# Minibinder variants against a NimC/NimA family protein

The target is a NimC/NimA family protein from Bacillota.

Target sequence: MNKIVEALKKAGTFFIATEDGDQPRVRPFGAVLEYDGKPYLCTGNAKPCFAQMKANPKVEISATYPDHSWLRLTAKVEPIDSDDIRAAMLEEYPELKGMYHVGDGIFEVLEIKEASGGIYSFGAEPVIL

Starting binder sequence: SDRALASLEELLEETAAKLGRPPTPEEAADAFARAVVLLFGDDLDLGAYEETLALALEAARRSSSIREFVREGMRRFGELYGPELERALARNR

Co-folded model of the target and the binder:
């Protein structure tokens, strides 16, 4: 399994920071997919986070784990126009079918690219991803 | 919505099947909160996320079935965040 996908799935809930002009924004995300060895996120294209990611693809992702370690990743996100990946995301998270379907003109998948960071803790060596 | 409720019930039933046992209240609350984040997370602020975790745990401790838990959790979530849920659903239609 891709190490980014494994770390995000282990967290379950992770937080993505975006730029809204000069204002940092952050919100929780819960879905991540490995497709052809690459990590993907999803959202709706009418949501403010999507507009922010389109305007500035640089994001930071943070999460905590029950053992009090934490994930921190710097990355770029790129929308990918692929119905195969949309379908795979909806099969991975069938709950999303209540809001989205392939071909609705709304559902977007985004590749996580150029990720740098790891899992950190007090008193132990970081796990670099 | 009724589809969101059905999806949550299915998710929790699948979770129990994978565990091979009924989930603990903590496991059920975590699954509920993760599902709420999955569906509405980018429409919620950080405080709403934290309150969602707390109400899910309380509902799970009081409920005797997955269906009862999902209905109670969604009822309480809707009472606290109904207008925000309505806006999120309208934006994604």
């Amino acid at each position: 399994m891709n190490k980014i996908v494994e770390a995000l799935k282990k967290a379950g809930t992770f937080f993505i920071a975006t730029e809204d002009g000069d204002q940092p924004r952050v919100r929780p995300f819960g879905a991540v997919l490995e497709y052809d060895g690459k990590p993907y996120l999803c959202t709706g294209n009418a949501k403010p986070c999507f507009a922010q990611m389109k305007a500035n693809p640089k994001v930071e992702i943070s999460a905590t784990y029950p053992d009090h370690s934490w994930l921190r990743l710097t990355a770029k996100v790129e929308p990918i126009d692929s119905d195969d990946i949309r379908a795979a995301m909806l099969e991975e998270y069938p709950e999303l079918k209540g809001m989205y379907h392939v071909g609705d003109g709304i559902f977007e998948v985004l590749e996580i690219k150029e990720a740098s960071g790891g899992i950190y803790s007090f008193g132990a060596e970081p796990v670099i991803l | 919505s009724d589809r969101a409720l059905a999806s949550l019930e299915e998710l929790l039933e699948e979770t129990a099947a994978k565990l091979g046992r009924p989930p603990t209240p903590e496991e059920a609350a975590d699954a509920f909160a993760r599902a709420v984040v999955l569906l509405f997370g980018d429409d919620l602020d950080l405080g709403a996320y934290e309150e969602t975790l707390a109400l899910a745990l309380e509902a799970a401790r009081r409920s005797s079935s997955i269906r009862e838990f999902v209905r109670e959790g969604m009822r309480r979530f809707g009472e606290l965040y109904g207008p925000e849920l309505e806006r999120a659903l309208a934006r994604n239609r």

Nothing here is measured: the structures and all effects on binding are computed predictions.

## The later turns of helix 2

The first variant changes the binder's Leu39 to Tyr and Asp43 to Arg, both in helix 2, and it underperforms the starting design in silico. The mutations add an aromatic ring and reverse a charge. Neither sequence can be placed reliably on the target, so contacts cannot explain the difference.

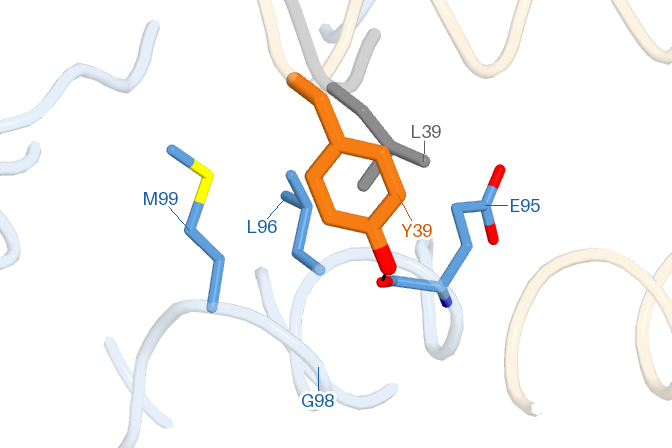
Leu39 to Tyr, with the old side chain in gray, the new one in orange, and target residues Glu95, Leu96, Gly98 and Met99 in blue. Dashes in these pictures mark polar contacts in a single prediction; the text counts only contacts that most of the models share.

Pairing Leu39 to Phe with Asp43 to Asn has a negative predicted effect. This ring lacks the hydroxyl, and the charge is removed instead of reversed. The binding mode remains uncertain, and either mutation could be responsible.

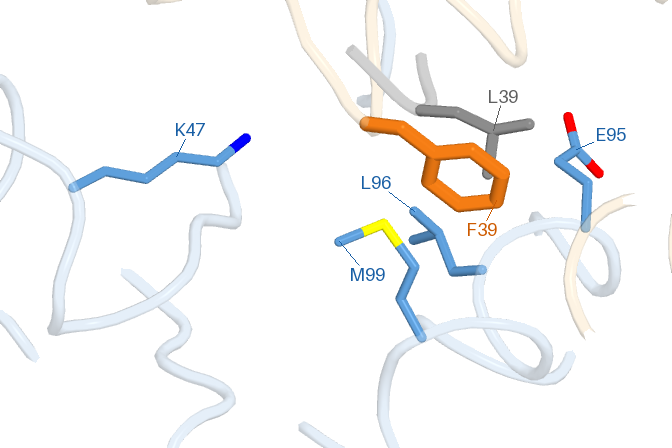
Leu39 to Phe, with the target's Lys47, Glu95, Leu96 and Met99.

Leu39 to Gln alone leaves the prediction about level. A polar amide replaces a hydrophobic side chain, still without a dependable placement on the target. The starting design remains the parent sequence.

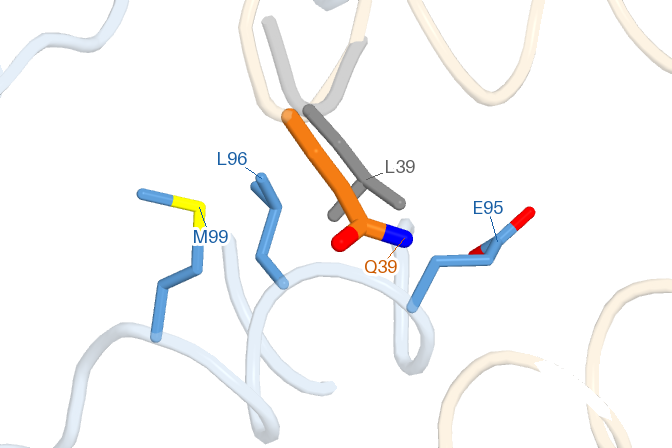
Leu39 to Gln beside target residues Glu95, Leu96 and Met99.

One position earlier, Leu38 to Val outperforms the parent sequence in silico by a wide margin. The binder now adopts a well-defined position, with Val38 against the target's Gly30, Ala31, Tyr93, Glu95 and Leu96. Valine is shorter than leucine and branches closer to the backbone, which probably lets helix 2 settle against a patch with little room. This variant becomes the parent sequence.

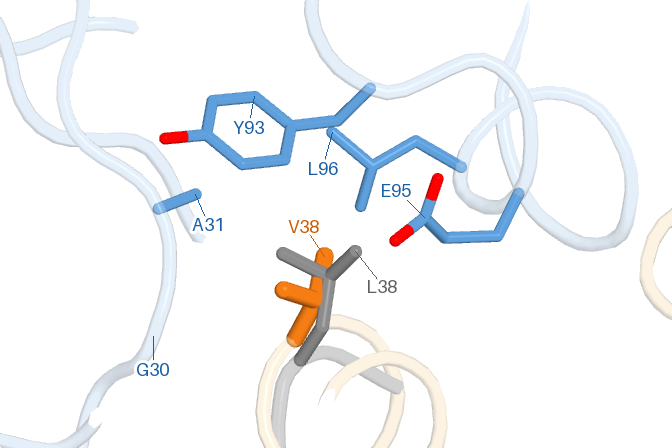
Leu38 to Val among the target's Gly30, Ala31, Tyr93, Glu95 and Leu96.

## Helix 1 and the middle of helix 2

In helix 1, Leu8 to Tyr has a strongly negative predicted effect. Leu8 only grazes the target's Glu95, yet with tyrosine the complex is no longer reliably modelled. The bulkier ring may disturb the binder's own packing, since so slight a target contact explains little.

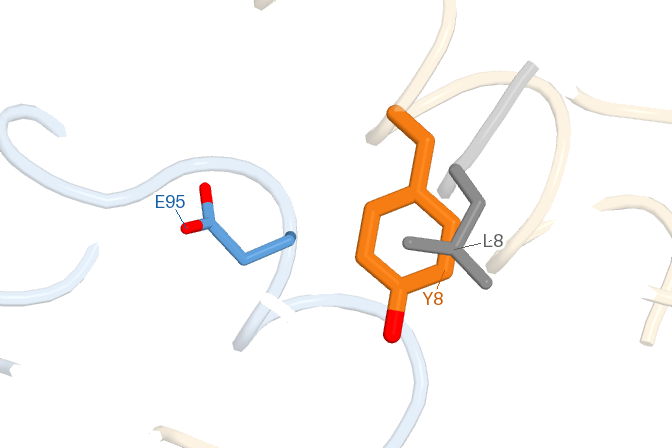
Leu8 to Tyr near the target's Glu95.

A variant combining Arg3 to Ala and Ser7 to Arg greatly underperforms in silico. Ala3 still touches the target's Gly98 but loses arginine's hydrogen bond to the Lys97 backbone. Arg7 gives up serine's hydrogen bond to the target's Glu95 backbone and lies against Pro94, Glu95 and Lys97, bringing its positive charge close to that lysine. Lost hydrogen bonds and repulsion could both contribute.

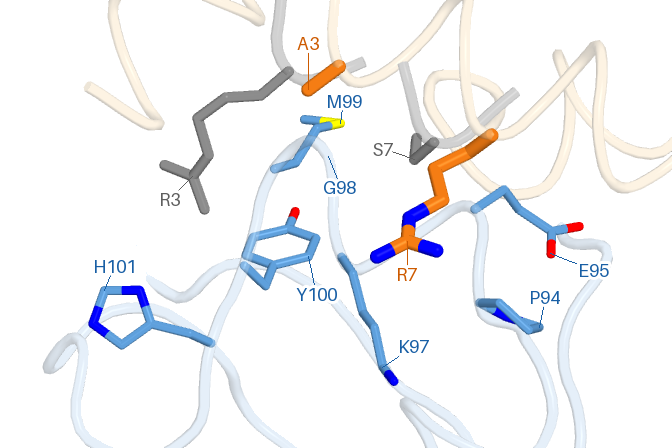
Ser7 to Arg and Arg3 to Ala, with target residues including Pro94, Glu95, Lys97 and Gly98.

For Val37 to Ile, in helix 2, the predicted effect is positive. Valine contacts the target's Phe29, while isoleucine also reaches Pro28. The extra carbon plausibly covers more of this hydrophobic stretch of strand, although the binder's Asn92 loses contact with target Met99. Ile37 is carried forward.

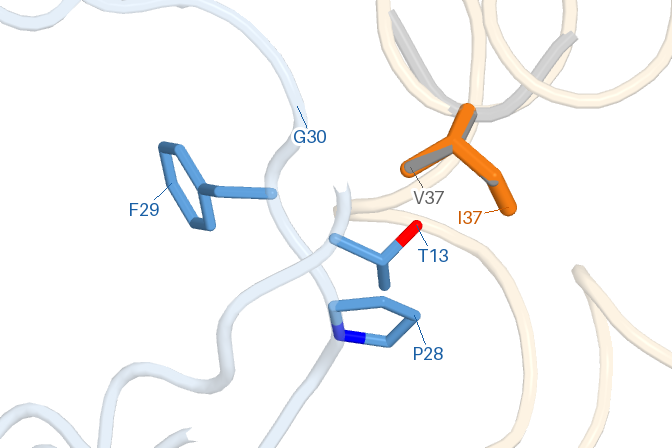
Val37 to Ile beside the target's Thr13, Pro28, Phe29 and Gly30.

Arg3 to Leu underperforms the new parent sequence heavily in silico. Arginine hydrogen-bonds to the target's Lys97 backbone and rests against Gly98, whereas the leucine variant has no trustworthy placement. Leucine's side chain cannot donate a hydrogen bond, which suggests that this polar link helps anchor the start of helix 1.

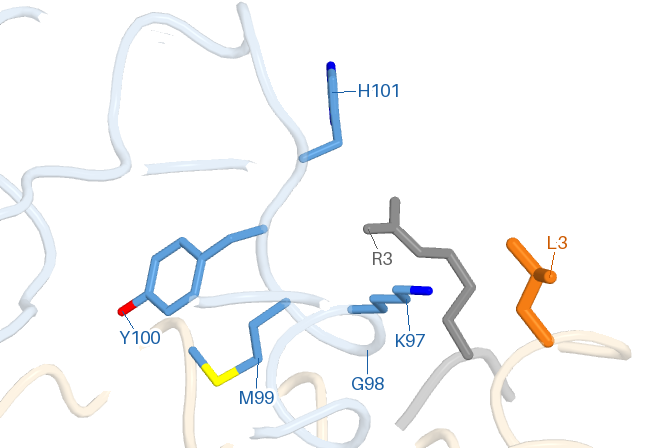
Arg3 to Leu, overlaid on the parent sequence's pose, with target residues Lys97 through His101.

Changing Arg3 to Glu together with Gly47 to Leu, in a binder loop, gives a large negative predicted effect. Glu3 keeps contact with the target's Gly98 but loses the bond to the Lys97 backbone, consistent with a need for a donor here. Neither residue at binder position 47 touches the target steadily, though replacing glycine could strain the loop. Elsewhere, binder Glu10 gains a salt bridge with target Lys97, while binder Asp43 loses its bridge to target Lys47.

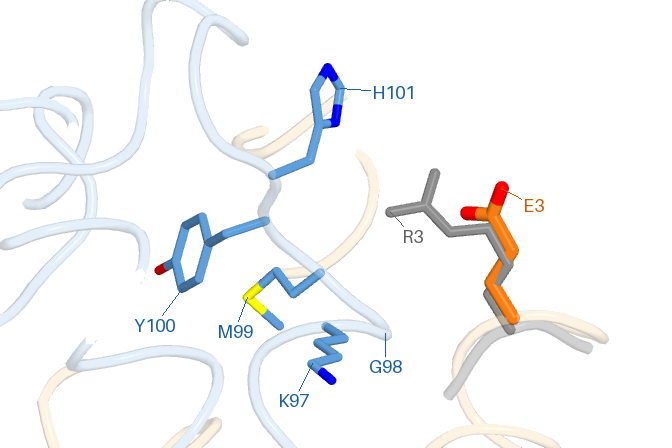
Arg3 to Glu with target residues Lys97 through His101.

## The target-facing side of helix 2

The variant with Arg34 to Gly and Asp42 to Glu falls far below the parent sequence in silico. Arg34 only brushes the target's Ala11 to Thr13, and glycine makes no lasting contact. Glu42 retains aspartate's hydrogen bond to target Thr43 and salt bridge with Lys47, but loses the backbone hydrogen bond with Pro28. Glycine may destabilize the helix, although this variant cannot separate the mutations.

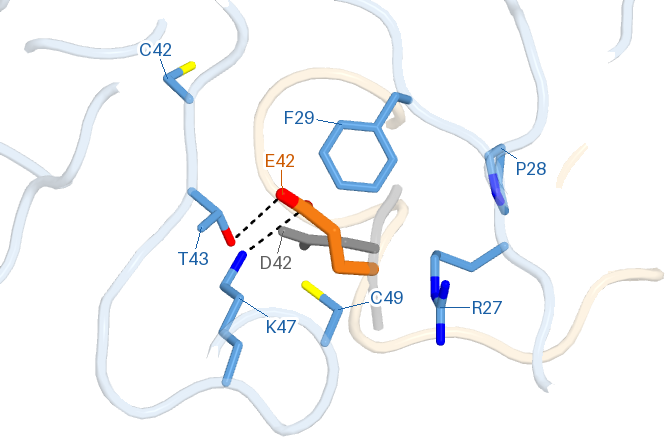
Asp42 to Glu among target residues including Arg27, Pro28, Thr43, Lys47 and Cys49.

With Asp42 to Trp and Asp43 to Trp, the predicted effect is sharply negative. Both aspartates form salt bridges with the target's Lys47 in the parent sequence, and the variant cannot be positioned with confidence. Large neutral rings cannot supply that charge pairing and probably crowd the site.

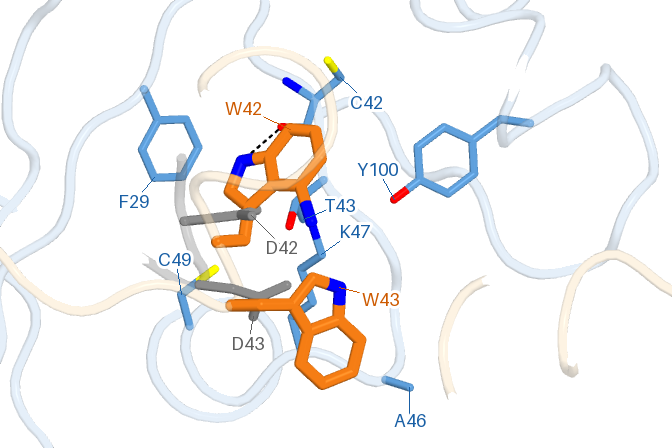
Asp42 to Trp and Asp43 to Trp, with target residues including Phe29, Thr43, Lys47 and Cys49.

Val38 to Gln combined with Asp43 to Gln underperforms severely in silico. The parent sequence has Val38 tucked between the target's Gly30, Ala31 and Leu96, and Asp43 paired with target Lys47, while the variant's binding mode is unresolved. Glutamine at position 38 may, like leucine, be too long, but the lost charge at position 43 could also matter.

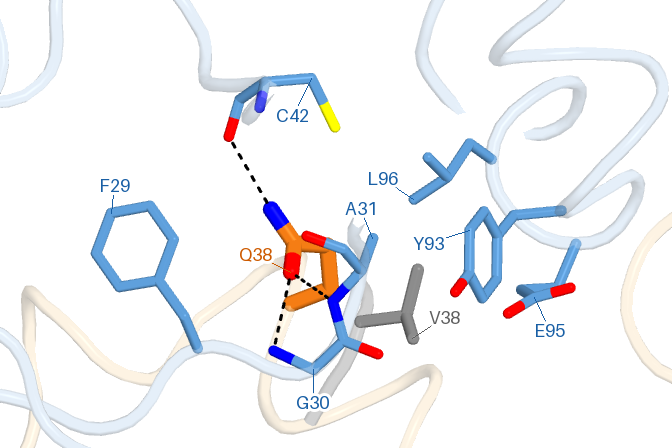
Val38 to Gln amid target residues including Gly30, Ala31, Tyr93 and Leu96.

## Along helix 1, with helix 2 and the adjoining loop

Ser7 to Val produces a large negative predicted effect. In this parent sequence, serine touches the target's Glu95 and hydrogen-bonds to the Gly98 backbone. Valine contacts Glu95, Lys97 and Gly98 but has no hydroxyl. Added packing apparently does not make up for a small polar side chain here.

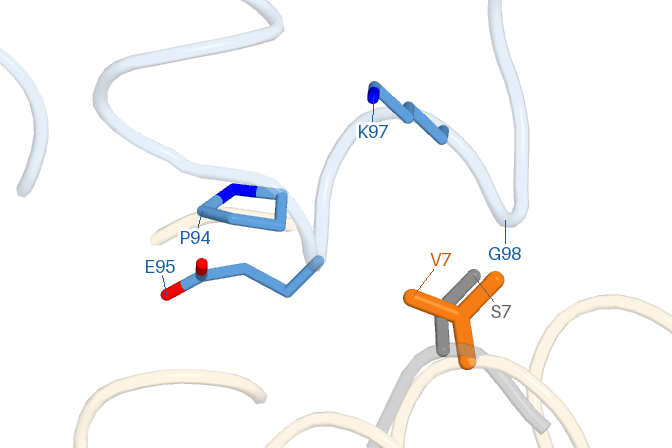
Ser7 to Val beside the target's Pro94, Glu95, Lys97 and Gly98.

Farther along helix 1, Glu14 to Arg is roughly neutral in silico. Glutamate scarcely reaches the target's Pro94, whereas arginine lies against it. That closer contact brings no clear advantage, and the parent sequence is unchanged.

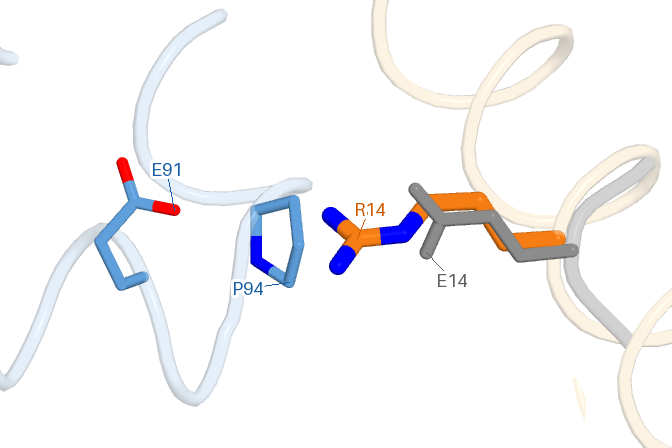
Glu14 to Arg with the target's Glu91 and Pro94.

Leu11 to Phe with Ile37 to Leu underperforms by a large margin in silico. Leu11 normally rests on the target's Glu95, and Ile37 on Pro28 and Phe29, but the variant yields no reliable complex. Both replacements remain hydrophobic, so size or shape is the likelier problem, at either position or both.

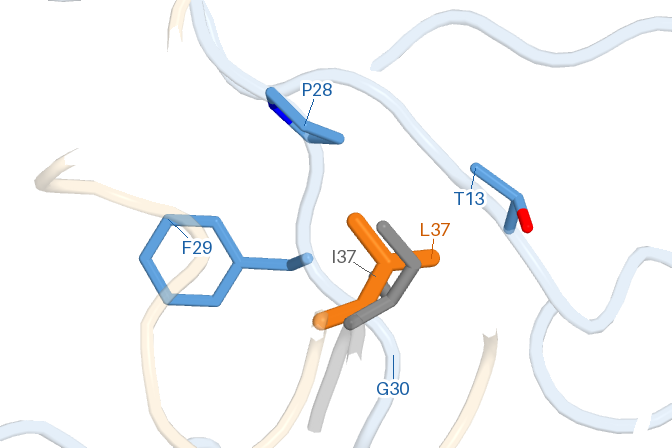
Ile37 to Leu near target residues Thr13, Pro28, Phe29 and Gly30.

Combining Glu14 to Arg with Asp45 to Pro has a positive predicted effect. Arg14 lies against the target's Pro94 and now forms a salt bridge with Glu91 and a hydrogen bond to its backbone. In the binder's loop, Asp45 lightly touches target Pro28, while Pro45 has no stable target contact. Binder Asp42 also loses its backbone bond with Pro28, and Val38 its contact with target Tyr93.

Because Arg14 alone is neutral, the gain seems to need proline, by itself or in combination, perhaps through a stiffer loop. Both mutations enter the parent sequence.

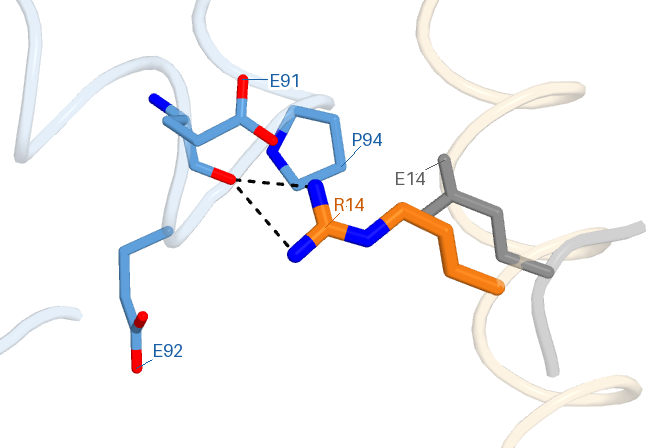
Glu14 to Arg with target residues Glu91, Glu92 and Pro94.

Ser7 to Thr underperforms in silico. Serine here hydrogen-bonds to the backbone of the target's Glu95 and Gly98, while threonine merely touches those residues. The binder's Glu10 and Leu11 also lose contact with target Pro94, and Glu10 loses its salt bridge with Lys97. Threonine keeps a hydroxyl, but its extra methyl group may spoil the geometry.

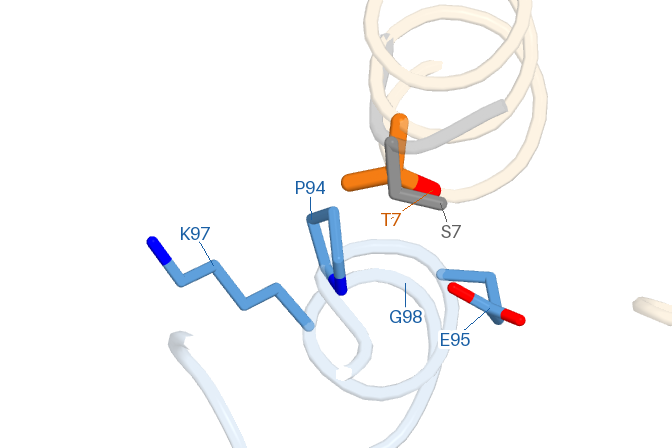
Ser7 to Thr beside the target's Pro94, Glu95, Lys97 and Gly98.

## The ends of helix 2

A variant carrying Pro25 to Asp and Asp42 to Glu outperforms the parent sequence in silico. Position 25 has no consistent target contact before or after. Asp42 by now forms a salt bridge with the target's Arg27 and a hydrogen bond to the Cys49 backbone. Glu42 drops that hydrogen bond, keeps the bridge and lies along Lys47, Pro48 and Cys49.

Elsewhere, binder Leu46 gains contact with target Phe15 and Arg27, and binder Arg91 with target Lys47, while Asp43 loses its salt bridge. Glutamate's reach may help, or Asp25 may act through the fold, so neither earns sole credit. Both are kept. The result also makes Gly34 a likelier cause of the earlier loss with Glu42, though the parent sequences differ.

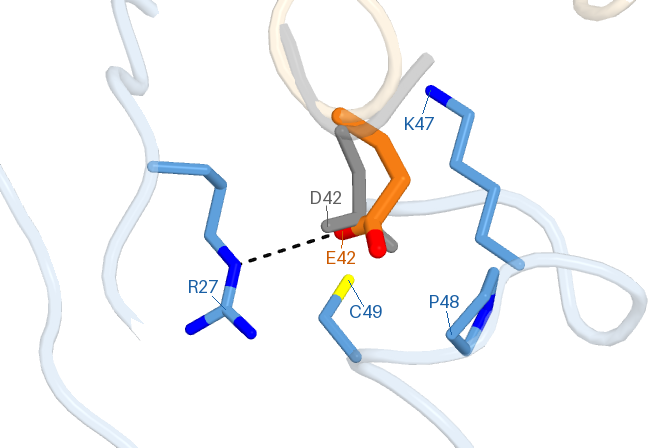
Asp42 to Glu with the target's Arg27, Lys47, Pro48 and Cys49.

For Leu8 to Met together with Glu42 to Ala, the predicted effect is negative. Methionine in helix 1, like leucine, only skims the target's Glu95. Ala42 makes a backbone hydrogen bond with target Pro28 but gives up the Arg27 salt bridge and the packing along Lys47 to Cys49. Binder Arg91 also loses contact with target Lys47 and Pro48, although Asp43 regains its bridge. Losing glutamate is the more visible explanation, but methionine may contribute.

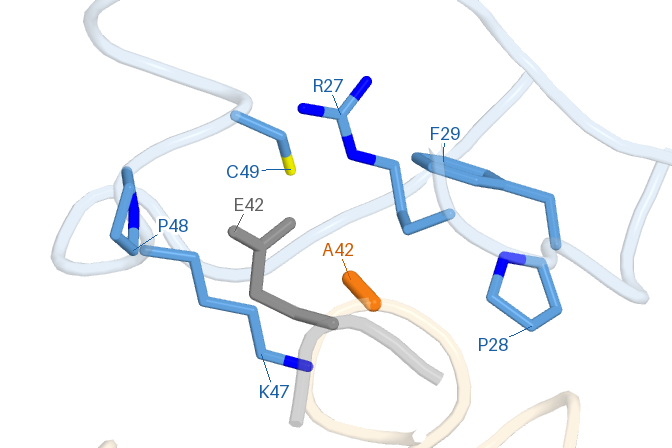
Glu42 to Ala among target residues including Arg27, Pro28, Lys47 and Cys49.

## The whole interface

The best design carries Glu14 to Arg, Pro25 to Asp, Val37 to Ile, Leu38 to Val, Asp42 to Glu and Asp45 to Pro. It far outperforms the starting design in silico, and its interface is predicted with confidence.

Final binder sequence: SDRALASLEELLERTAAKLGRPPTDEEAADAFARAVIVLFGEDLPLGAYEETLALALEAARRSSSIREFVREGMRRFGELYGPELERALARNR

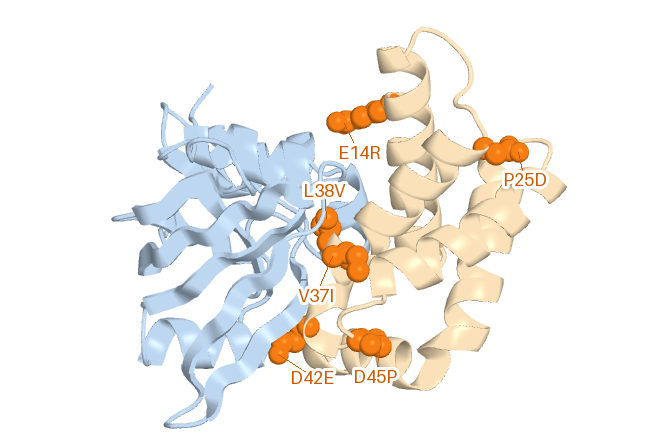
The final complex, with the target in pale blue, the binder in pale orange, and side chains that differ from the start as orange spheres.

On helix 2, the predictions favor closely fitted, beta-branched hydrophobic side chains: Val38 against the target's Gly30, Ala31, Glu95 and Leu96, and Ile37 over Pro28 and Phe29. Each is supported by a single mutation. Binder Leu39 and Phe40 extend the packing to target Met99, and Leu46 covers target Phe15, Val26 and Arg27. An acidic residue at position 42, facing the target's Arg27 and Lys47, also appears favored, though that evidence comes from paired mutations.

On helix 1, the predictions favor hydrogen-bond donors to the target's backbone from Glu95 to Tyr100: a long arginine at position 3 and a small serine at position 7. Binder Glu10 and Arg14 add salt bridges to target Lys97 and Glu91, with Arg14 showing a benefit only alongside Pro45.

The clearest things to avoid for predicted binding are leucine at position 3 or 38, beta-branching at position 7 and tyrosine at position 8. Variants with aromatic rings at positions 11, 39, 42 or 43, or glycine at 34, are also disfavored, although none of those mutations is tested alone.